The site on this target, a response regulatory domain-containing protein from Hyphomicrobiales, is a hydrophobic patch of methionine, proline, branched and aromatic side chains with a mostly acidic rim. A binder has to cover the nonpolar surface while accommodating the charges around it.

Target sequence: MPRILVVDDEPLISMMVEDWLTELGCEVVGPVRSVADGIEFATAAALDGAILDIRLGDGDSYPLARALLSRGIPFAFATGQGDGGLEADFENQLILMKPFDFASVQDVVGKLLASQVTP

Starting minibinder, 78 residues: SEGLSPGERRRAIARRQKEILRIGLRPKRRFADTPDAREAREAHANAVIFVRAAKRLEDLERILKAAERFVRMLEARQ

This is the structural model for those sequences.
Amino acid sequence: MPRILVVDDEPLISMMVEDWLTELGCEVVGPVRSVADGIEFATAAALDGAILDIRLGDGDSYPLARALLSRGIPFAFATGQGDGGLEADFENQLILMKPFDFASVQDVVGKLLASQVTP
Amino acid sequence: SEGLSPGERRRAIARRQKEILRIGLRPKRRFADTPDAREAREAHANAVIFVRAAKRLEDLERILKAAERFVRMLEARQ
Repeated sequence: MPRILVVDDEPLISMMVEDWLTELGCEVVGPVRSVADGIEFATAAALDGAILDIRLGDGDSYPLARALLSRGIPFAFATGQGDGGLEADFENQLILMKPFDFASVQDVVGKLLASQVTP
Repeated sequence: SEGLSPGERRRAIARRQKEILRIGLRPKRRFADTPDAREAREAHANAVIFVRAAKRLEDLERILKAAERFVRMLEARQ
């Protein structure tokens, strides 16, 4: 069962993603709502992937993304229209554009699990 | 496929969207101006955005399921 970290500070979106990942046969790690609560998972938890909201209440999720990248764990950013562009280091990451649907989550998860996109 | 024409499917989606939004995705009981009340308003706003963007009936049902679970969680905190 793939283990997917979910970090999103919007509680309904977090629940939808949890429900939908569970429907896809994944184990959800977290969900958590902040960089502070996510950093130990991103640095040390057994993970097959992650879905990270870019903006969280305590800052952007780039510290989490950098930890995952350093570990070779594939991830996608969840983003809305007002979030702006990604930092250059993350230009090639998968994007889950809000509002998203079940098929988009399924597609992203399939790509995360198939590619193992780290060096 | 449901066996509906594209036009019939669009109308069915629109009817279901209106029904879900009319029922309300808020807790049955009005909370005071508390963290739970703010969280409920934020969740409702997001639910409206996702419901209005949905293109399939099954996606509407998935959104509704998650929203109902969220409301039950808030009500259980009382």

The starting binder's helix 2 lay against target P11, I13, M16, P99 and F100, and its helix 3 against a surface that included M15, M16, W20 and the acids E18, D19 and E23. Each mutant was made from, and compared with, the best design so far, called the template. Every binding outcome here was inferred from computed structures, with nothing measured.

## Mutant 1: A66F

Binder A66, on helix 3, rested against target M16. With phenylalanine there, predicted binding was far weaker. The ring reached target L12, M15, M16 and D19, but binder N46 lost target I13, and binder R69 lost target M15 and its salt bridge to E18. The added bulk probably displaced its neighbors.

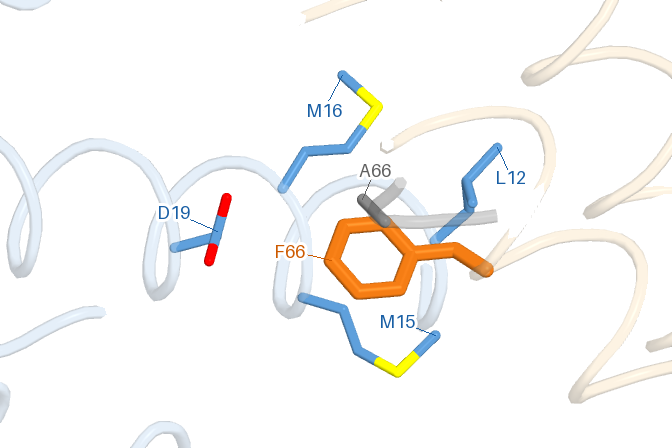
A66F beside target L12, M15, M16 and D19, with the old side chain in gray, the new one in orange and target residues in blue. The close-ups each come from a single predicted structure, whose polar contacts are dashed; only those that persist from model to model count as bonds in the text.

## Mutant 2: A47W, R62W, K65R, F70I

Binder A47 and K65 only grazed target L12 and D19, respectively. R62 lay against target W20 and F102 and paired with E23, while F70 covered target P11 and M15. The combination was a much poorer predicted binder. W47 and I70 both met target L12, and R65 had no steady partner. W62 touched target D19, W20 and E23 but gave up F102 and the salt bridge, a plausible cost that was not isolated.

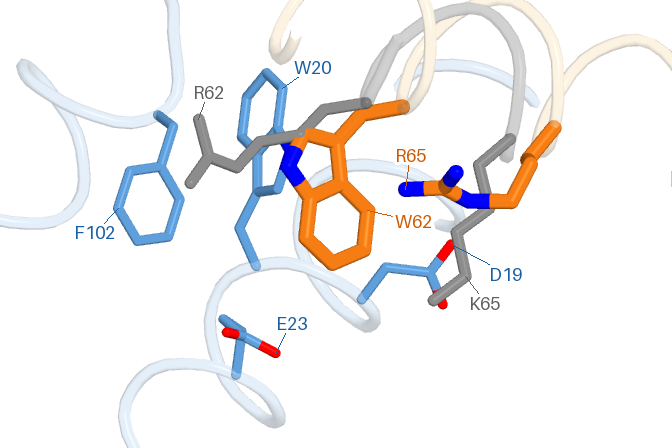
R62W and K65R with target D19, W20, E23 and F102.

## Mutant 3: F50Y

Binder F50, on helix 2, sat among target I13, M16, P99 and F100. Tyrosine left predicted binding about the same, and the template stayed. Its ring kept the same partners, suggesting room for the hydroxyl but no clear use for it.

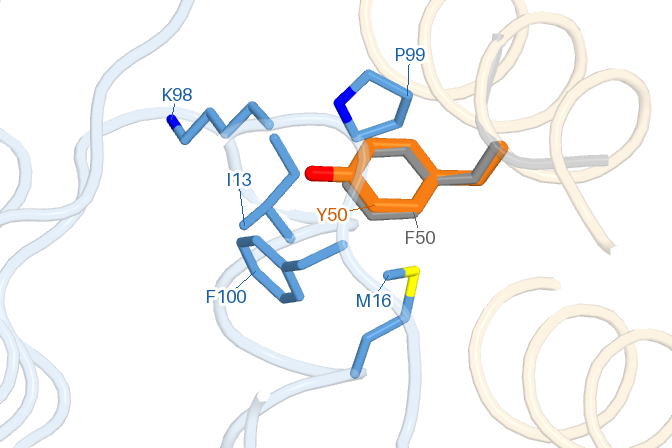
F50Y among target I13, M16, K98, P99 and F100.

## Mutant 4: A45R

Binder A45, on helix 2, had no steady contact with the target. The mutation was computed to be neutral. Arginine found no partner either, so its charge apparently went unused.

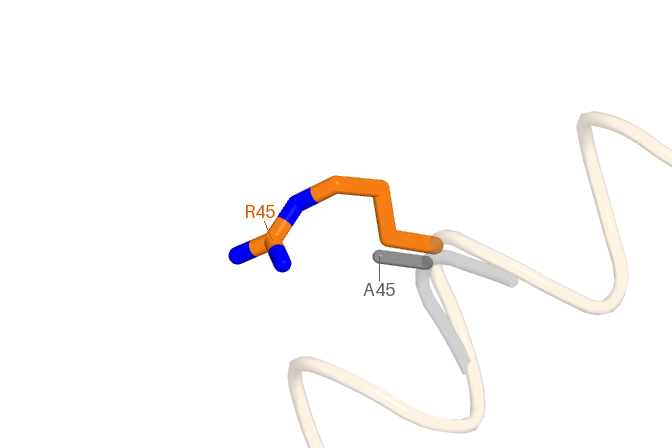
A45R, with no target residue near enough to draw.

## Mutant 5: A66M

This mutation replaced the binder alanine facing target M16 with a flexible methionine. Predicted binding was weaker. M66 touched target M16 and D19, and binder A43 gained target L12. However, binder E39 lost target P11, I63 lost target M16, and R69 lost its bridge to target E18. Even a pliable chain seemed too large here.

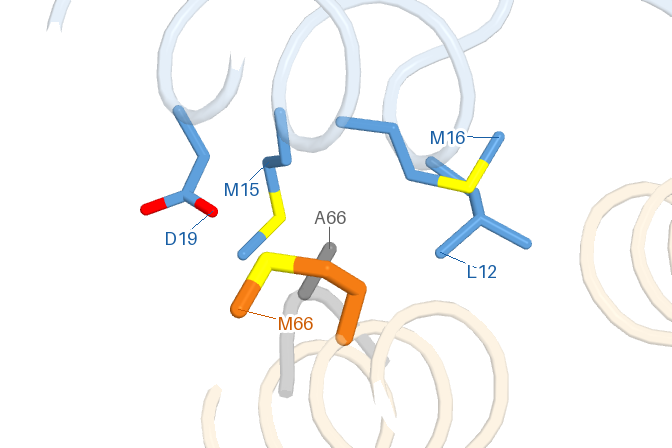
A66M near target L12, M15, M16 and D19.

## Mutant 6: D59M

Binder D59, on helix 3, sat close to the like charge of target D101. Methionine was computed to be strongly unfavorable, and the binder could no longer be placed reliably. Removing a repulsion might have been expected to help, and the contacts do not explain the result.

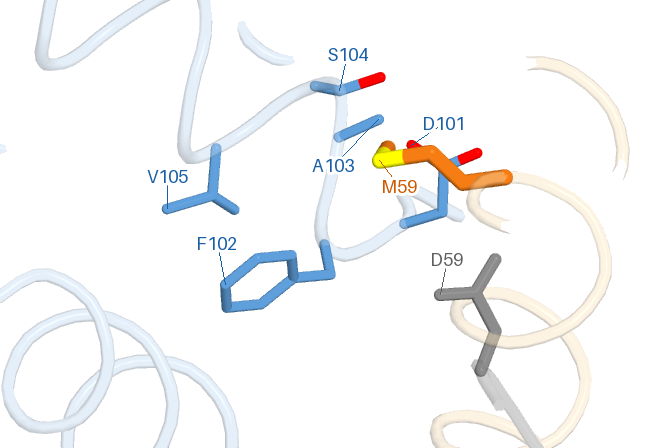
D59M, laid onto the template's pose, near target D101, F102, A103, S104 and V105.

## Mutant 7: N46A

Binder N46, on helix 2, leaned on target I13. The alanine mutant was neither a better nor a poorer predicted binder and was not kept. A46 just brushed target E10, L12 and I13, while binder A66 gained target M15. The amide appeared dispensable.

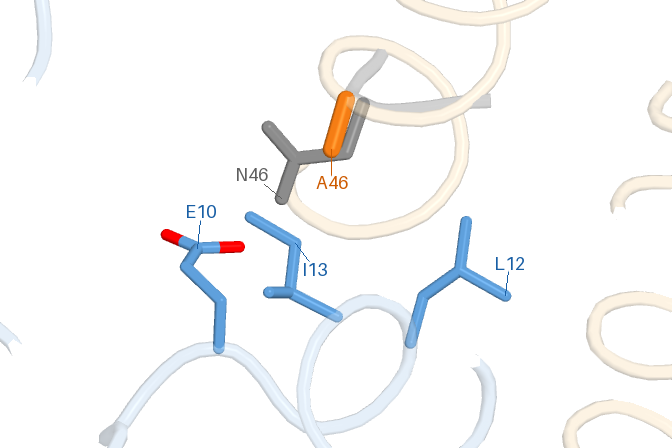
N46A beside target E10, L12 and I13.

## Mutant 8: A66L

Leucine took the place of binder A66, against target M16. This made a far poorer predicted binder. L66 touched target M16 and D19, and binder N46 gained a hydrogen bond to target E10. Yet binder I63 and M73 lost target M16 and M15, respectively. As with phenylalanine and methionine, the bridge from binder R69 to target E18 broke, suggesting that helix 3 needs a small residue here to seat closely.

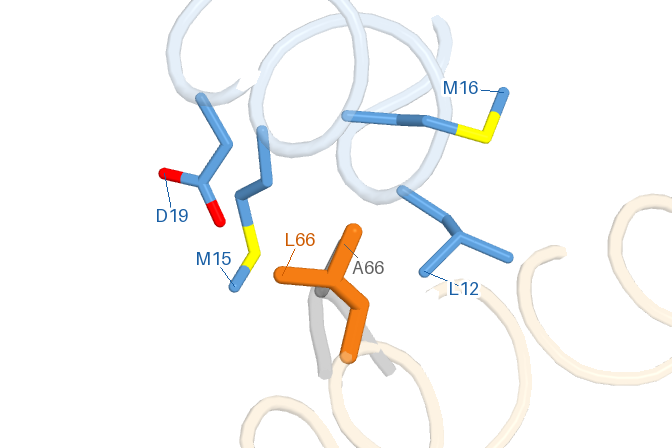
A66L near target L12, M15, M16 and D19.

## Mutant 9: F50K, R62W, A66W, M73I

Binder F50 had covered target I13, M16, P99 and F100, and R62 had engaged target W20, F102 and E23. A66 and M73 had met target M16 and M15, respectively. Predicted binding became much weaker, and no dependable complex emerged. A charge in the hydrophobic center and bulk at binder position 66 were both likely liabilities, though their effects could not be separated.

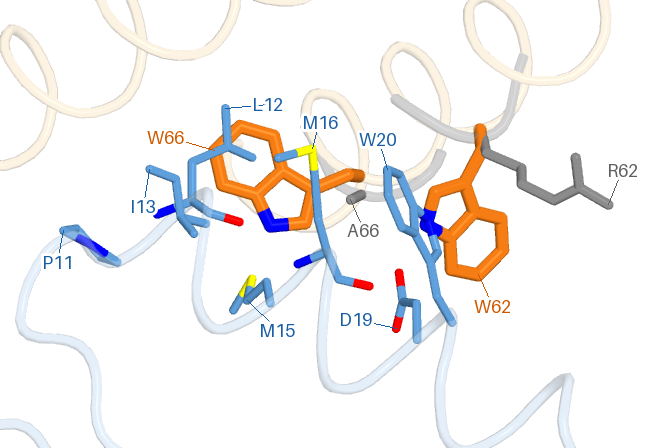
A66W and R62W, laid onto the template's pose, with target P11, L12, I13, M15, M16, D19 and W20.

## Mutant 10: E42S, N46D, A47L, F50Y

On binder helix 2, E42 had no steady partner, N46 touched target I13, A47 skimmed target L12, and F50 met target I13, M16, P99 and F100. The mutant was a better predicted binder and became the template, carrying all four mutations forward.

L47 now lay against target L12, and D46 contacted target E10, L12 and I13 despite sharing E10's charge. S42 made no steady contact, Y50 kept the ring's partners, and binder A66 gained target M15. Fuller coverage of target L12 may have helped, but only F50Y had been tried alone, and it was neutral.

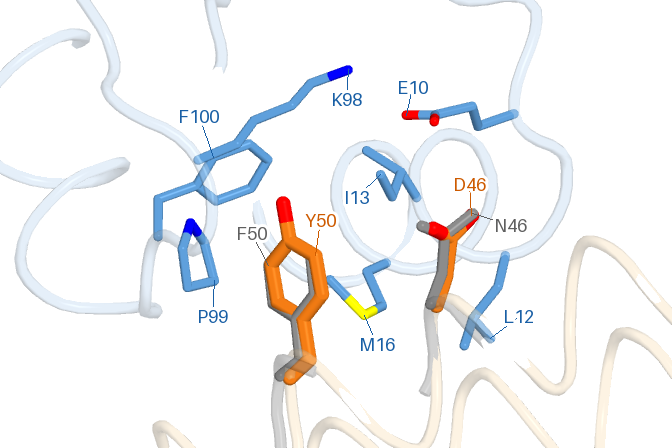
F50Y and N46D with target E10, L12, I13, M16, K98, P99 and F100.

## Mutant 11: E39D

Binder E39, on helix 2, touched target P11 and formed a salt bridge with R33. Shortening it to aspartate was computed to be favorable, and this mutant became the template. D39 kept both interactions, so the contacts alone do not explain the gain. The shorter chain may hold the bridge with less loss of flexibility.

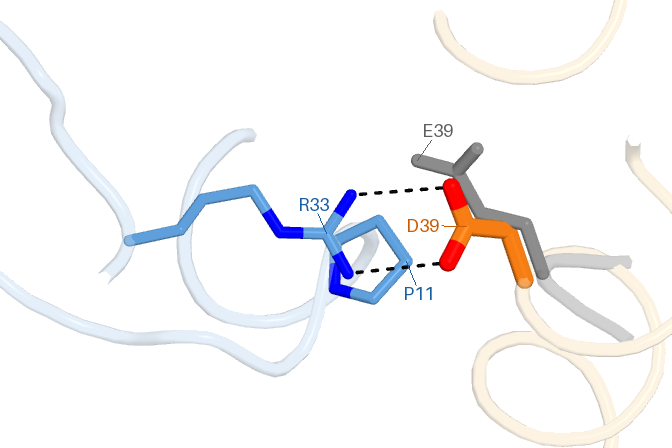
E39D with target P11 and R33.

## Mutant 12: A43V

Binder A43 made only glancing contact with target L12. Predicted binding was essentially unchanged with valine, which was not kept. V43 nestled against target P11 and L12, so this spot seemed to accept a little more hydrophobic bulk without rewarding it.

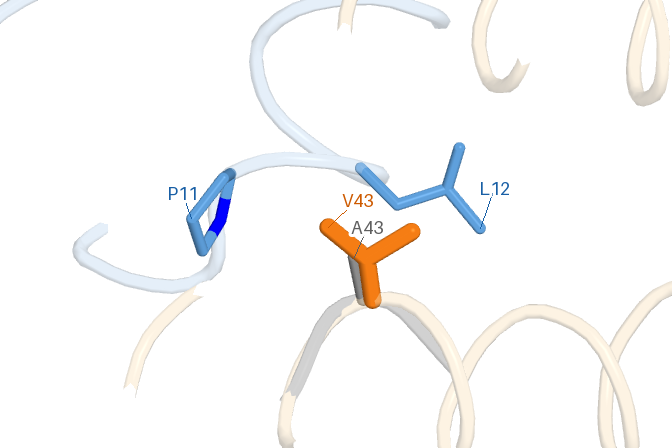
A43V beside target P11 and L12.

## Mutant 13: D39L, A43K, K65H, R69M

Binder D39 had engaged target P11 and R33, while A43 and K65 had grazed target L12 and D19, respectively. R69 had lain against target M15, hydrogen-bonded to its backbone and bridged to E18 and D19. Together the mutations were computed to be highly unfavorable.

L39 and H65 held no steady contact, and M69 kept only its nonpolar contact with target M15. K43 paired with target E10, but binder D46 lost target L12 and I13, and binder E58 came near the like charge of target E23. The lost bridges at binder positions 39 and 69 probably outweighed the new one.

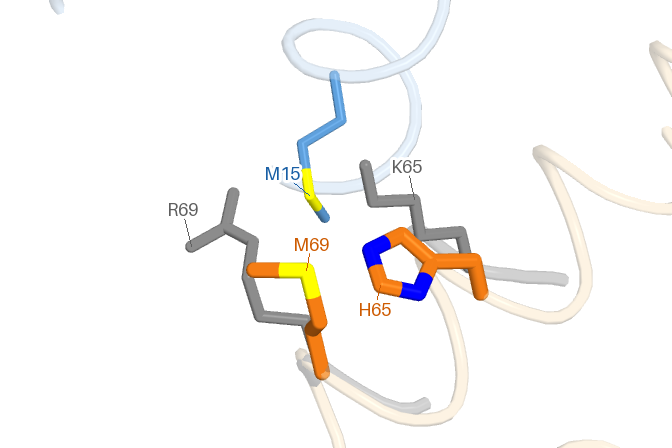
R69M and K65H near target M15, with the old binder laid onto the new pose.

## Mutant 14: I49T

Binder I49, on helix 2, rested on target P99. Threonine made no appreciable difference to predicted binding, and isoleucine stayed. T49 still met the proline, so a smaller branched chain apparently sufficed.

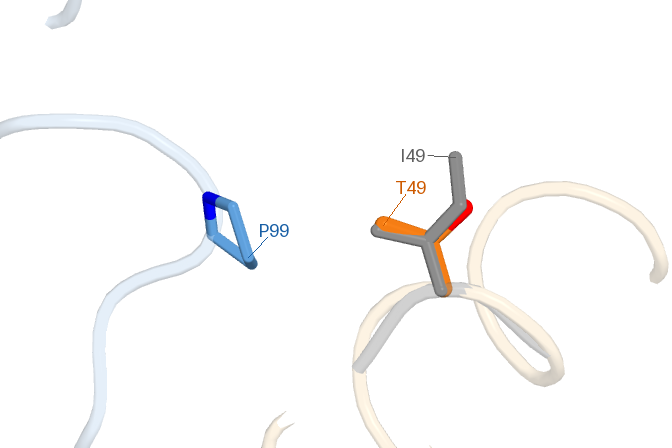
I49T beside target P99.

## Mutant 15: R29E

Binder R29, on helix 1, had no lasting contact with the target. Reversing its charge was computed to be neutral, leaving the template as it was. E29 likewise found no partner, consistent with a position outside the interface.

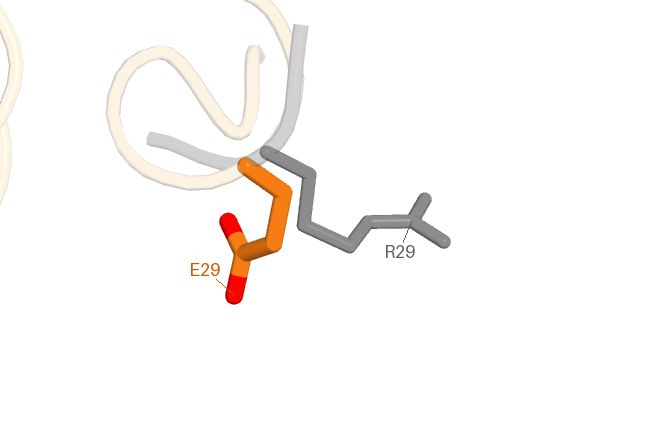
R29E, with no target residue close enough to show.

## Mutant 16: S42A, D46L, L47D, R69Q

Binder S42 lightly touched target E10 and P11, D46 met target L12 and I13 near E10, and L47 covered target L12. R69 engaged target M15, E18 and D19. Predicted binding was far weaker, and the binder's placement became uncertain. An acid facing target L12 and the removal of R69's charge were plausible causes, but neither was tested alone.

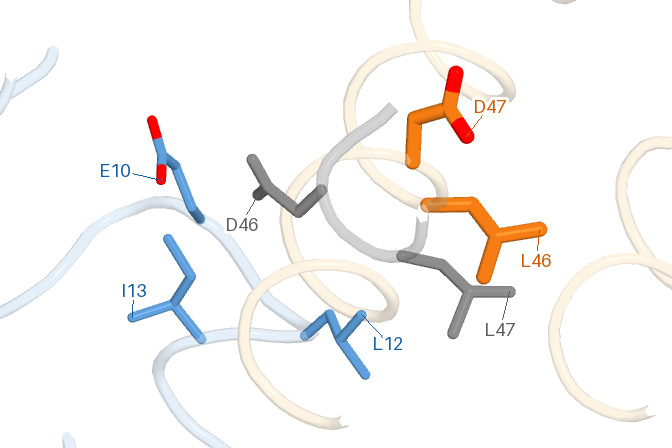
D46L and L47D, laid onto the template's pose, near target E10, L12 and I13.

## What the predictions favor

The best design was mutant 11, carrying E39D, E42S, N46D, A47L and F50Y. It was a far better predicted binder than the start, with a confidently modelled interface.

Final sequence: SEGLSPGERRRAIARRQKEILRIGLRPKRRFADTPDARDARSAHADLVIYVRAAKRLEDLERILKAAERFVRMLEARQ

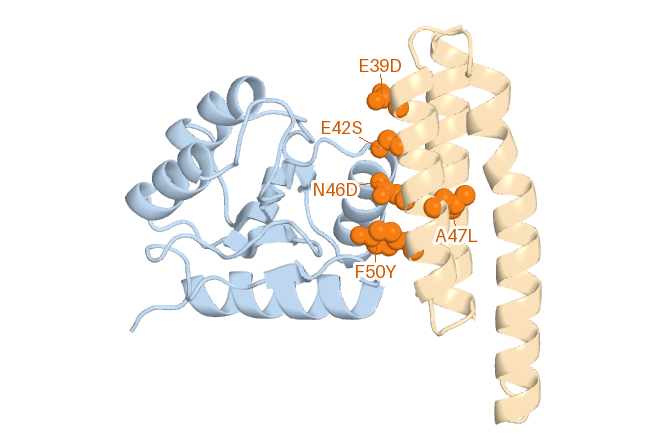
The final complex, with the target in pale blue, the binder in pale orange and side chains that differ from the start as orange spheres.

The predictions favor a close-fitting hydrophobic center. Binder position 50 took either phenylalanine or tyrosine against target I13, M16, P99 and F100, and position 66 did best as alanine over target M15 and M16. Binder L47, I63, F70 and M73 completed the nonpolar cover of target L12, M16, P11 and M15, although their individual contributions were not isolated.

At the rim, the favored design paired binder D39 with target R33, where aspartate beat glutamate. It also used arginines at binder positions 62 and 69, which can lie along nonpolar surface while reaching target E23, E18 and D19. These arginines were replaced only in combinations, all much poorer predicted binders.

The predictions argue against enlarging binder A66, stripping the rim's salt bridges or putting charges at binder positions 47 and 50, though the last two points rest on combined mutations. Nearby like charges should not be assumed harmful, since binder D46 arrived in an improved design and D59M was strongly disfavored. The single mutations at binder positions 29, 43, 45 and 49 were tolerated but brought no predicted gain.